# Side-chain swaps in a nanobody against Skp

The target is Skp, a periplasmic chaperone for outer membrane proteins, from Prevotellaceae.

Target sequence: MKKFLLVIFACIAMAAQAQDNAPALKFGYLSYDLALKSMKEYATVQMRMDSLRSAFNAEMQRVEDEFNRKYEDFLEGQKDFPRTILLKRQTELQEMMQKNIDFKQQLQRELTDTEAQLMAPLRIHLNEAIATIAREQGLALVINTDANACPFIEPAMGVDVNELVVKKLNR

Starting nanobody, numbered sequentially along the chain: QLQLVESGGGLVQAGGSMRLSCAASRNIIRYFMGWHRQAPGKQRELVAKILRSHTDYADSVKGRFTISRDNTKNTVYLQMNSLKVEDTAVYYCAALRFVYMEDYWGQGTQVTVSS

Co-folded model of the target and the binder:
């Protein structure tokens, strides 16, 4: 009886000590988008993109107003043209409309490409800050919570690094 | 995105008059505006359109219907005079913007002309 109780107690103590010595996997989490948008440089990129969007919108309005005016002039004068001139003017309007549609698509691609190009160094800087904070906090990985990618995180088992990362980025 | 809401439809006697309104949710100055109608069992047809100031009408309504626009109120009107039983239809407001390849439609308003 006493010898069996000592053996059972030793096994319990050994199991408890093995559990305490197990490697702990620590993880961080943040919203990547919130961190990115909190960067000082993000506001500068958005101001530049807003200026570019405004300039492109103004040019599109000018182009549209010119087409609409010429189309209306064509309709009002249509009955007075010889057939050869009417066909030529109709073809010119069709070509102008297609060129304007293509130009709008080009401007939209340029906006997308310019924003991606301006944002690329911000993403690099953010990734470096996340890695630095992760090493300082002893984290194996940092999980992005955007788009409900992590519907549940146990607060006692993970580290919210959002504030630490933002502080580092805005020094 | 542009929303269009028609109003002013209802029951009217033949020979009577009615004015339809189309309220837009945004500025319509750059939109080509139009009215279409669909009678029971028939295809939808263009009734009237207005570009900047140029108006155009279906032959069946010329001289009886007048389209107009008030860009300050974001509203398009269809004045219908000398109404006939064959004018009975659901009337739809439409907005078209060529460079943006956009077209928008209202949900329609019923016009019924009784003999």
């Amino acid at each position: 009886m006493k010898k069996f109780l000592l053996v059972i107690f030793a096994c319990i103590a050994m199991a408890a000590q093995a559990q305490d010595n197990a490697p702990a996997l620590k993880f961080g989490y943040l919203s990547y988008d919130l961190a990115l948008k909190s960067m000082k440089e993000y506001a500068t990129v958005q101001m530049r993109m807003d200026s570019l969007r405004s300039a492109f919108n103004a040019e599109m309005q000018r182009v549209e107003d010119e087409f609409n005016r010429k189309y209306e002039d064509f309709l009002e004068g249509q009955k007075d043209f010889p057939r050869t001139i009417l066909l030529k003017r109709q073809t010119e309007l069709q070509e102008m409309m297609q060129k304007n549609i293509d130009f709008k698509q080009q401007l939209q691609r340029e906006l997308t490409d310019t924003e991606a190009q301006l944002m690329a160094p911000l993403r690099i800087h953010l990734n470096e800050a996340i890695a630095t904070i992760a090493r300082e906090q002893g984290l194996a990985l940092v999980i992005n919570t955007d788009a409900n990618a992590c519907p549940f995180i146990e607060p006692a088992m993970g580290v919210d690094v959002n504030e630490l990362v933002v502080k580092k980025l805005n020094r | 995105q542009l929303q269009l809401v028609e109003s002013g439809g209802g029951l009217v006697q033949a020979g009577g008059s009615m004015r339809l309104s189309c309220a837009a949710s945004r500025n319509i100055i750059r939109y080509f505006m139009g009215w279409h109608r669909q009678a029971p069992g028939k295809q939808r047809e263009l009734v009237a359109k207005i570009l900047r100031s140029h108006t155009d009408y279906a032959d069946s309504v010329k001289g009886r219907f007048t389209i107009s626009r008030d860009n300050t109120k974001n509203t398009v009107y269809l004045q219908m005079n000398s109404l006939k039983v064959e004018d009975t239809a659901v009337y739809y407001c439409a907005a078209l913007r060529f460079v943006y390849m956009e077209d928008y439609w209202g949900q329609g308003t019923q016009v019924t002309v009784s003999s």

All structures and binding changes here are computed predictions, not measurements.

## Design 1: Val99→Met

Val99→Met, in the binder's CDR3, improves predicted target engagement relative to the starting design. Valine rests against target Glu64 and Asn100, and methionine keeps both while reaching Met60 and Val63. The longer side chain probably covers this helical surface better. Elsewhere, binder Arg52 gains packing with Glu72, while Phe98 and Met101 lose target Phe67 and Ile101, respectively. This design becomes the incumbent, the best so far.

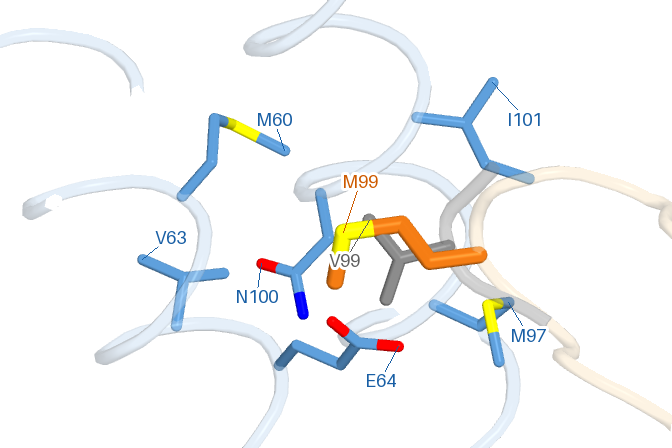
Val99→Met is shown with the old side chain gray, the new one orange, and target residues including Met60, Val63, Glu64 and Asn100 blue. Throughout, dashed lines are the polar contacts of just the one model drawn; only those that persist from model to model count as bonds in the text.

## Design 2: Phe98→Pro

Phe98→Pro within CDR3 is predicted to favor binding. Proline keeps the contact with target Tyr71 but gives up Met97, which binder Met101 takes over. Binder Met99 gains Phe67 and Arg30 gains a backbone hydrogen bond to Asn68, although CDR2 loses some contacts. Proline's restricted backbone may hold the loop in a shape that suits its neighbors. The swap is carried forward.

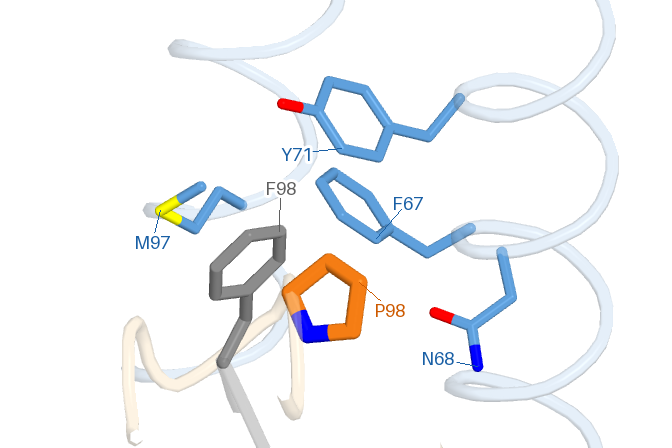
Phe98→Pro is shown beside target Phe67, Asn68, Tyr71 and Met97.

## Design 3: Arg52→Asp

Computationally, the binder carrying Arg52→Asp binds far less favorably than the incumbent. This CDR2 arginine lies against target Asn68, Arg69 and Glu72, forming a salt bridge with Glu72. The variant has no reliable pose, but an acid facing Glu72 would plausibly turn attraction into repulsion. Arg52 stays.

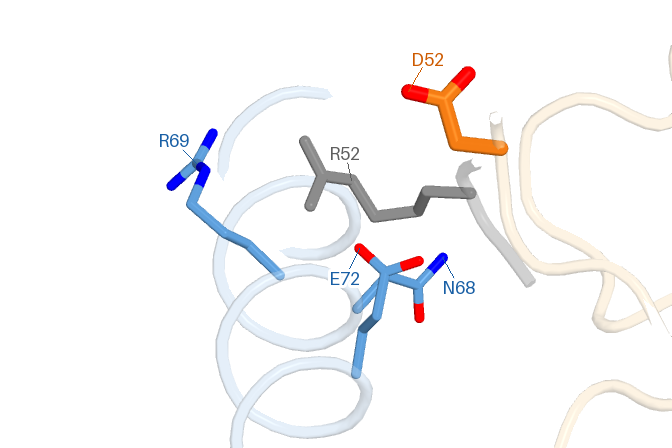
Arg52→Asp is laid onto the earlier pose beside target Asn68, Arg69 and Glu72.

## Design 4: Phe32→Met

Phe32→Met in CDR1 improves modelled engagement over the incumbent. Phenylalanine touches target Asn68 and Tyr71, and methionine only Tyr71. In CDR2, Leu51 regains target Tyr71, Ser53 a hydrogen bond to Glu72, and His54 its contact with Leu75. Meanwhile, Arg52 and His54 lose backbone hydrogen bonds to Glu72, and His54 stops packing against it.

A flexible side chain may let CDR2 settle differently, though this mixed exchange does not clearly explain the gain. Met32 joins Pro98 and Met99 in the incumbent.

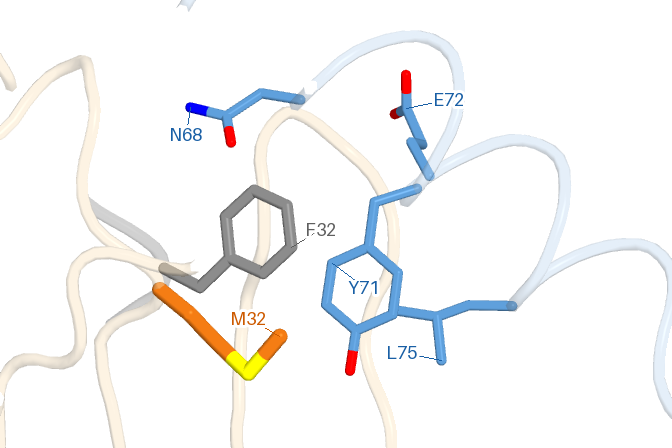
Phe32→Met is shown with target Asn68, Tyr71, Glu72 and Leu75.

## Design 5: His54→Tyr

His54→Tyr within CDR2 strongly disfavors predicted binding. Histidine sits against target Leu75 and Glu76, whereas the tyrosine variant cannot be placed with confidence. The site may depend on histidine's particular shape and polarity, and His54 is kept.

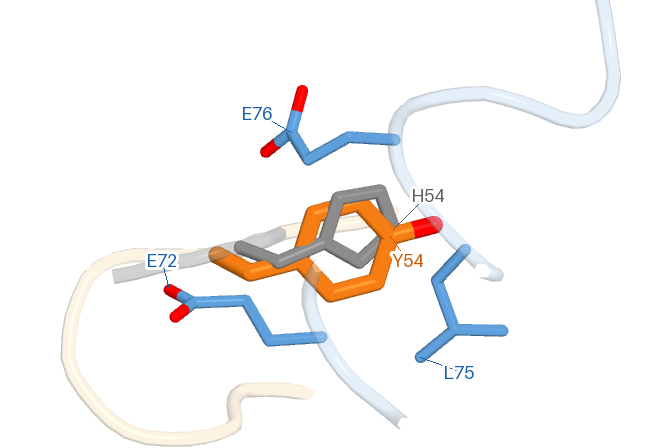
His54→Tyr is laid onto the earlier pose near target Glu72, Leu75 and Glu76.

## Design 6: His54→Ile

With His54→Ile, computed binding is far poorer than the incumbent's. The binder adopts a different pose, in which position 54 leaves target Leu75 and Glu76 for Phe67, Tyr71, Phe74, Leu93, Gln94 and Met97. Broad hydrophobic contact at one residue need not mean a better interface overall. The swap is dropped.

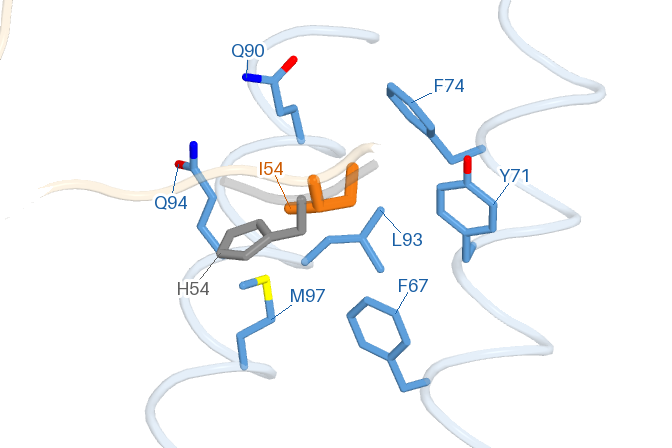
His54→Ile is shown with the old binder laid onto the new pose, near target Phe67, Tyr71, Phe74, Leu93, Gln94 and Met97.

## Design 7: Arg30→Glu

Arg30→Glu in CDR1 sharply reduces predicted engagement. Arginine lies along target Gln61 and Glu64, forms a salt bridge with Asp65 and makes a backbone hydrogen bond to Asn68. No dependable pose emerges with glutamate, which is shorter and likely repelled by these acids. The incumbent stands.

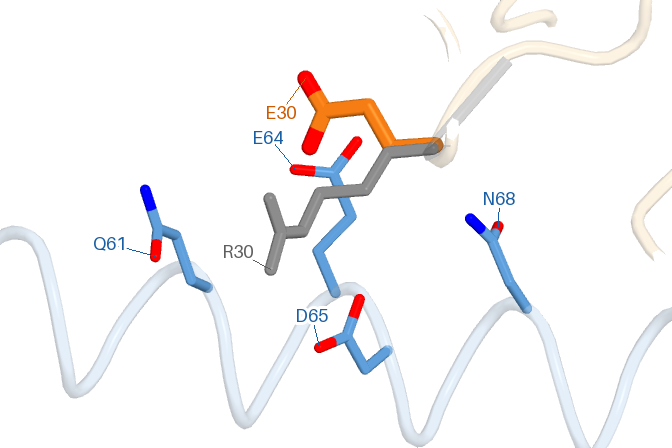
Arg30→Glu is laid onto the earlier pose beside target Gln61, Glu64, Asp65 and Asn68.

## Design 8: Ser53→Lys

Ser53→Lys within CDR2 has a roughly neutral influence on predicted binding. Lysine keeps the backbone hydrogen bond to target Glu72 but loses the one from serine's hydroxyl. Binder His54 gains a backbone bond to Glu72, which may compensate. The incumbent retains serine.

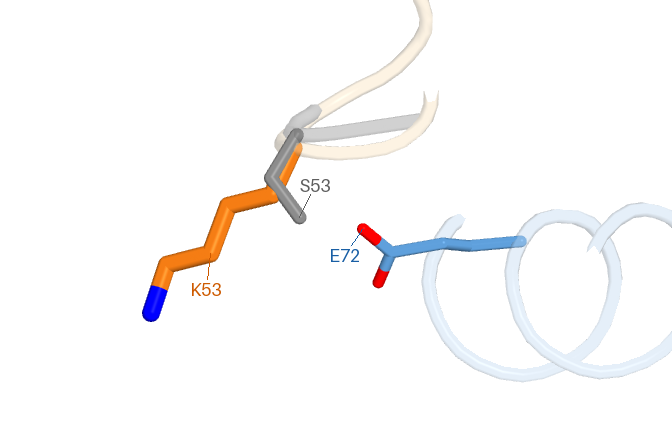
Ser53→Lys is shown beside target Glu72.

## Design 9: Ser53→Thr

Computationally, the binder carrying Ser53→Thr binds comparably to the incumbent. Threonine also has a hydroxyl and preserves the hydrogen bonding to target Glu72, while its extra methyl group adds no contact. Serine remains.

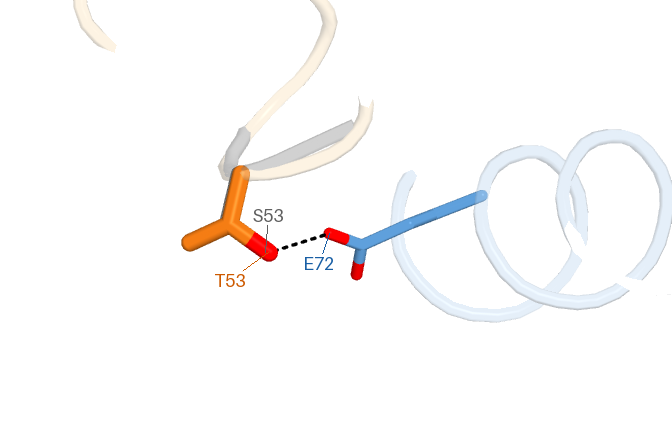
Ser53→Thr is shown next to target Glu72.

## Design 10: Leu51→Tyr

Leu51→Tyr in CDR2 greatly reduces modelled engagement. Leucine nestles among target Asn68, Tyr71 and Glu72, and with tyrosine the binder's placement becomes uncertain. A large, rigid ring may not fit this space, and Leu51 stays.

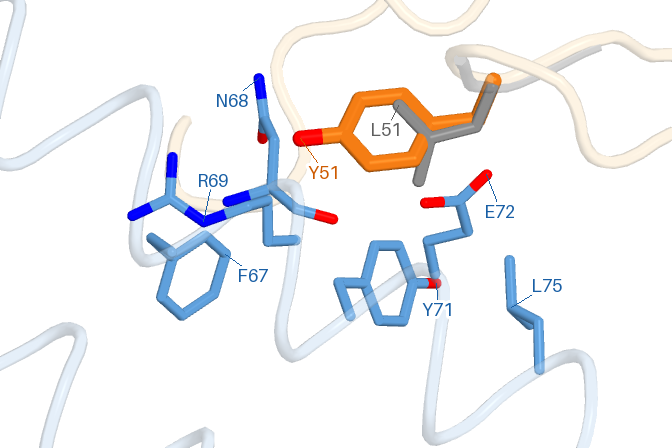
Leu51→Tyr is laid onto the earlier pose among target residues including Asn68, Tyr71 and Glu72.

## Design 11: Arg52→Trp

Arg52→Trp is predicted to disfavor binding strongly. Tryptophan offers ample packing surface but cannot reproduce arginine's salt bridge to target Glu72, and it yields no convincing pose. Bulk appears to be no substitute for charge, and the swap is set aside.

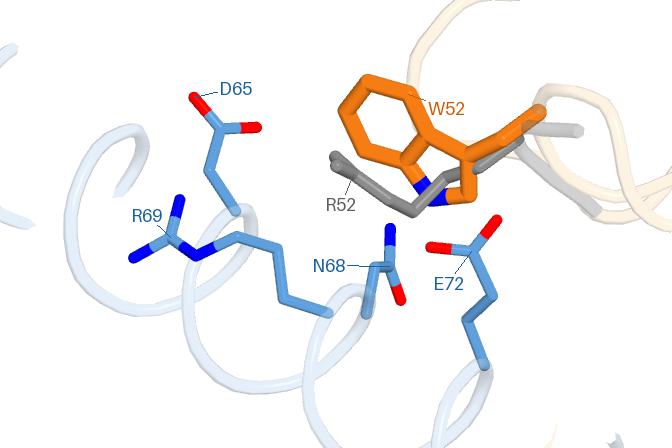
Arg52→Trp is laid onto the earlier pose near target Asp65, Asn68, Arg69 and Glu72.

## Design 12: Arg52→Gln

With Arg52→Gln, computed binding falls far below the incumbent's. Glutamine would remove the like-charge encounter with target Arg69, but also the salt bridge to Glu72, and the pose is unresolved. The bridge seems worth more than the repulsion costs, so arginine stays.

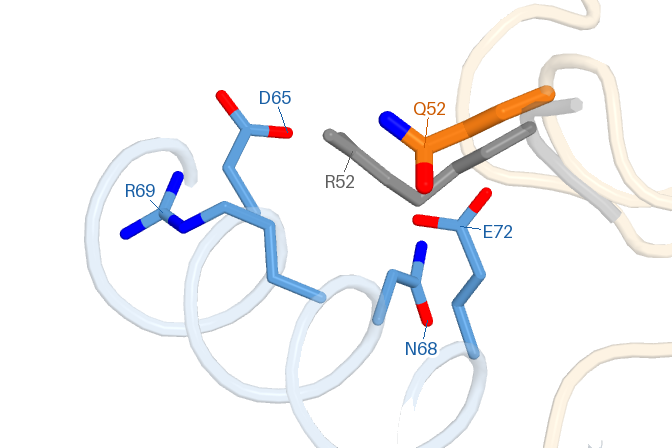
Arg52→Gln is overlaid on the earlier pose with target Asp65, Asn68, Arg69 and Glu72.

## Design 13: Met99→Val

Met99→Val, a return to the starting residue, reduces predicted engagement. Valine keeps target Glu64 and Phe67 but loses Val63 and Asn100, and binder Leu51 loses Glu72. As in design 1, reach appears to matter here. Methionine is retained.

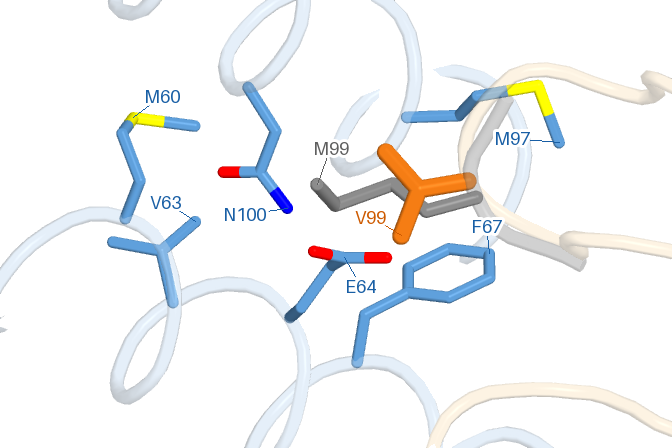
Met99→Val is shown with target residues including Val63, Glu64, Phe67 and Asn100.

## Design 14: Tyr100→Asn

Tyr100→Asn within CDR3 heavily disfavors modelled binding. Tyrosine lies against target Glu64 and Lys104, and the asparagine variant has no trustworthy pose. A small amide probably cannot cover those side chains as the ring does. Tyr100 stays.

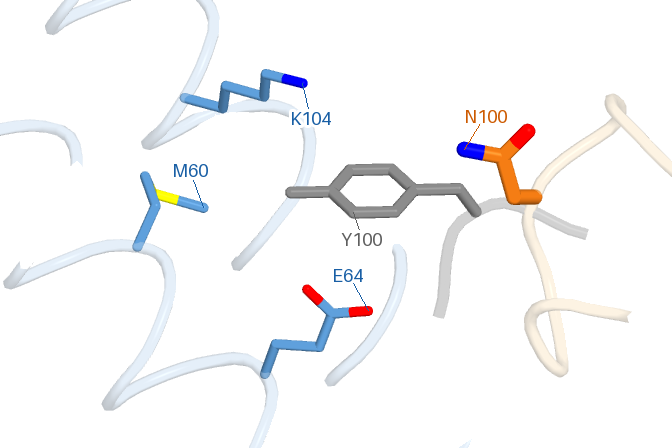
Tyr100→Asn is laid onto the earlier pose beside target Met60, Glu64 and Lys104.

## Design 15: His54→Asn

Computationally, the binder carrying His54→Asn binds far worse than the incumbent. Asparagine can mimic some of histidine's hydrogen bonding, but no reliable pose shows it taking over against target Leu75 and Glu76. Aromatic, aliphatic and polar replacements all fare badly, suggesting a need for the compact, polar ring. Histidine remains.

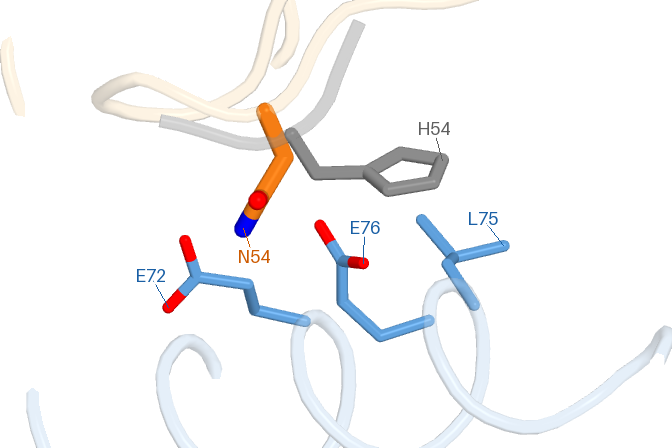
His54→Asn is overlaid on the earlier pose near target Glu72, Leu75 and Glu76.

## Design 16: Arg30→Leu

Arg30→Leu greatly reduces predicted engagement. Leucine touches target Glu64 and Phe67 but gives up Gln61, the Asp65 salt bridge and the backbone bond to Asn68. Binder Met101 also loses target Met97. Together with design 7, this suggests that the acidic patch needs a long, positive partner. The incumbent keeps Arg30.

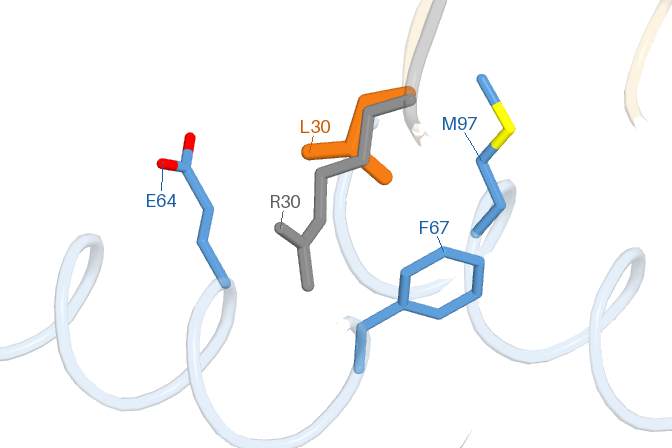
Arg30→Leu is shown with the old binder laid onto the new pose, near target Glu64, Phe67 and Met97.

## Design 17: Arg52→Tyr

Arg52→Tyr strongly disfavors predicted binding. Tyrosine's hydroxyl could donate a hydrogen bond to target Glu72, yet the binder cannot be confidently positioned. Like aspartate, tryptophan and glutamine, it lacks arginine's positive charge, the likeliest shared cause. The swap is not kept.

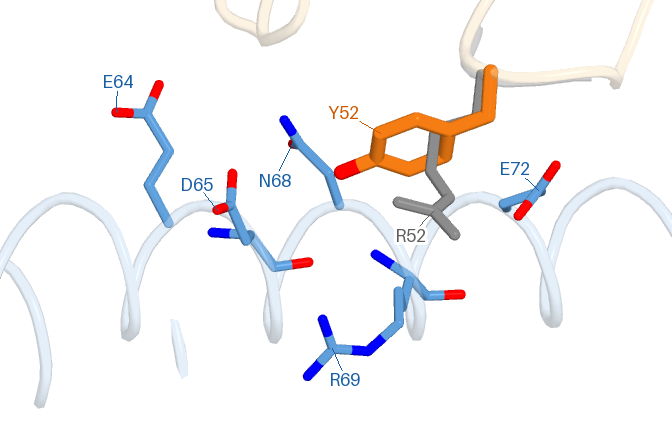
Arg52→Tyr is laid onto the earlier pose among target residues including Asn68, Arg69 and Glu72.

## Design 18: Leu51→Ala

With Leu51→Ala, computed binding is less favorable than the incumbent's. Where leucine meets target Asn68, Tyr71 and Glu72, alanine only grazes Glu72, and binder Arg52 loses its packing against Asn68. Alanine probably leaves the space underfilled, a smaller penalty than tyrosine's. Leucine stays.

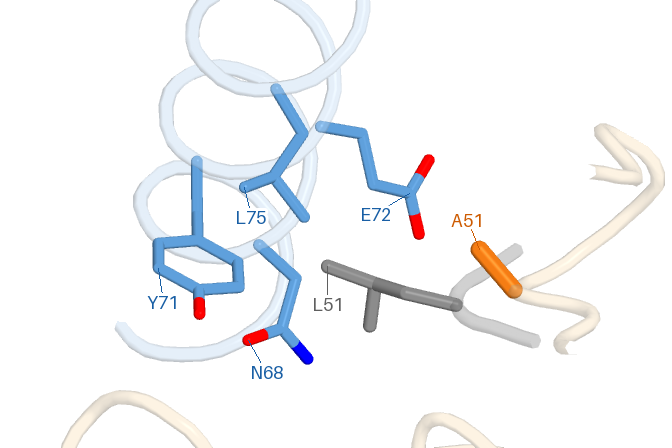
Leu51→Ala is shown with target Asn68, Tyr71, Glu72 and Leu75.

## The final design and what Skp favors

The best of the series is design 4, carrying Phe32→Met/Phe98→Pro/Val99→Met. Its predicted binding is far better than the starting design's, and its interface is modelled with moderate confidence.

Final sequence: QLQLVESGGGLVQAGGSMRLSCAASRNIIRYMMGWHRQAPGKQRELVAKILRSHTDYADSVKGRFTISRDNTKNTVYLQMNSLKVEDTAVYYCAALRPMYMEDYWGQGTQVTVSS

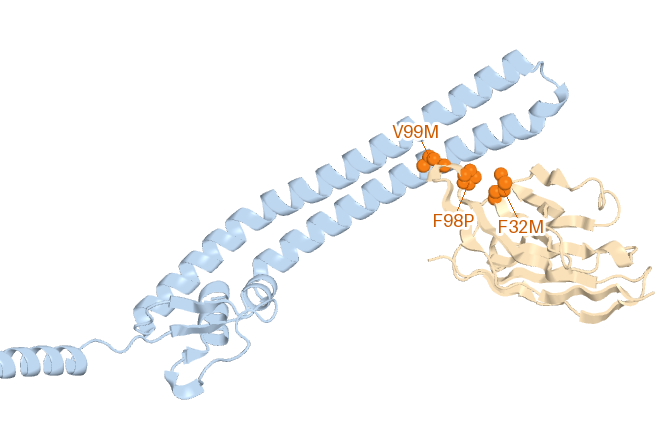
The whole final complex shows the target in pale blue and the binder in pale orange, with side chains that differ from the start as orange spheres.

The predictions favor positive side chains facing the acids on this helical surface: binder Arg30 at target Asp65, and Arg52 at Glu72. Binder Arg97 likewise pairs with Glu64, though no swap tests it.

Around those charges, they favor closely matched shapes. Medium-sized Leu51 fits among target Asn68, Tyr71 and Glu72, His54 lies against Leu75 and Glu76, and the Tyr100 ring covers Glu64 and Lys104. Long, flexible Met99 reaches target Val63 and Asn100, while Met32 and Pro98 are each preferred to phenylalanine beside Tyr71. Binder position 53 is more tolerant, with serine, threonine and lysine all keeping the backbone bond to Glu72.

The predictions argue against acidic or neutral replacements for Arg30 and Arg52, exchanging His54, much larger or smaller residues at position 51, and shorter side chains at positions 99 and 100.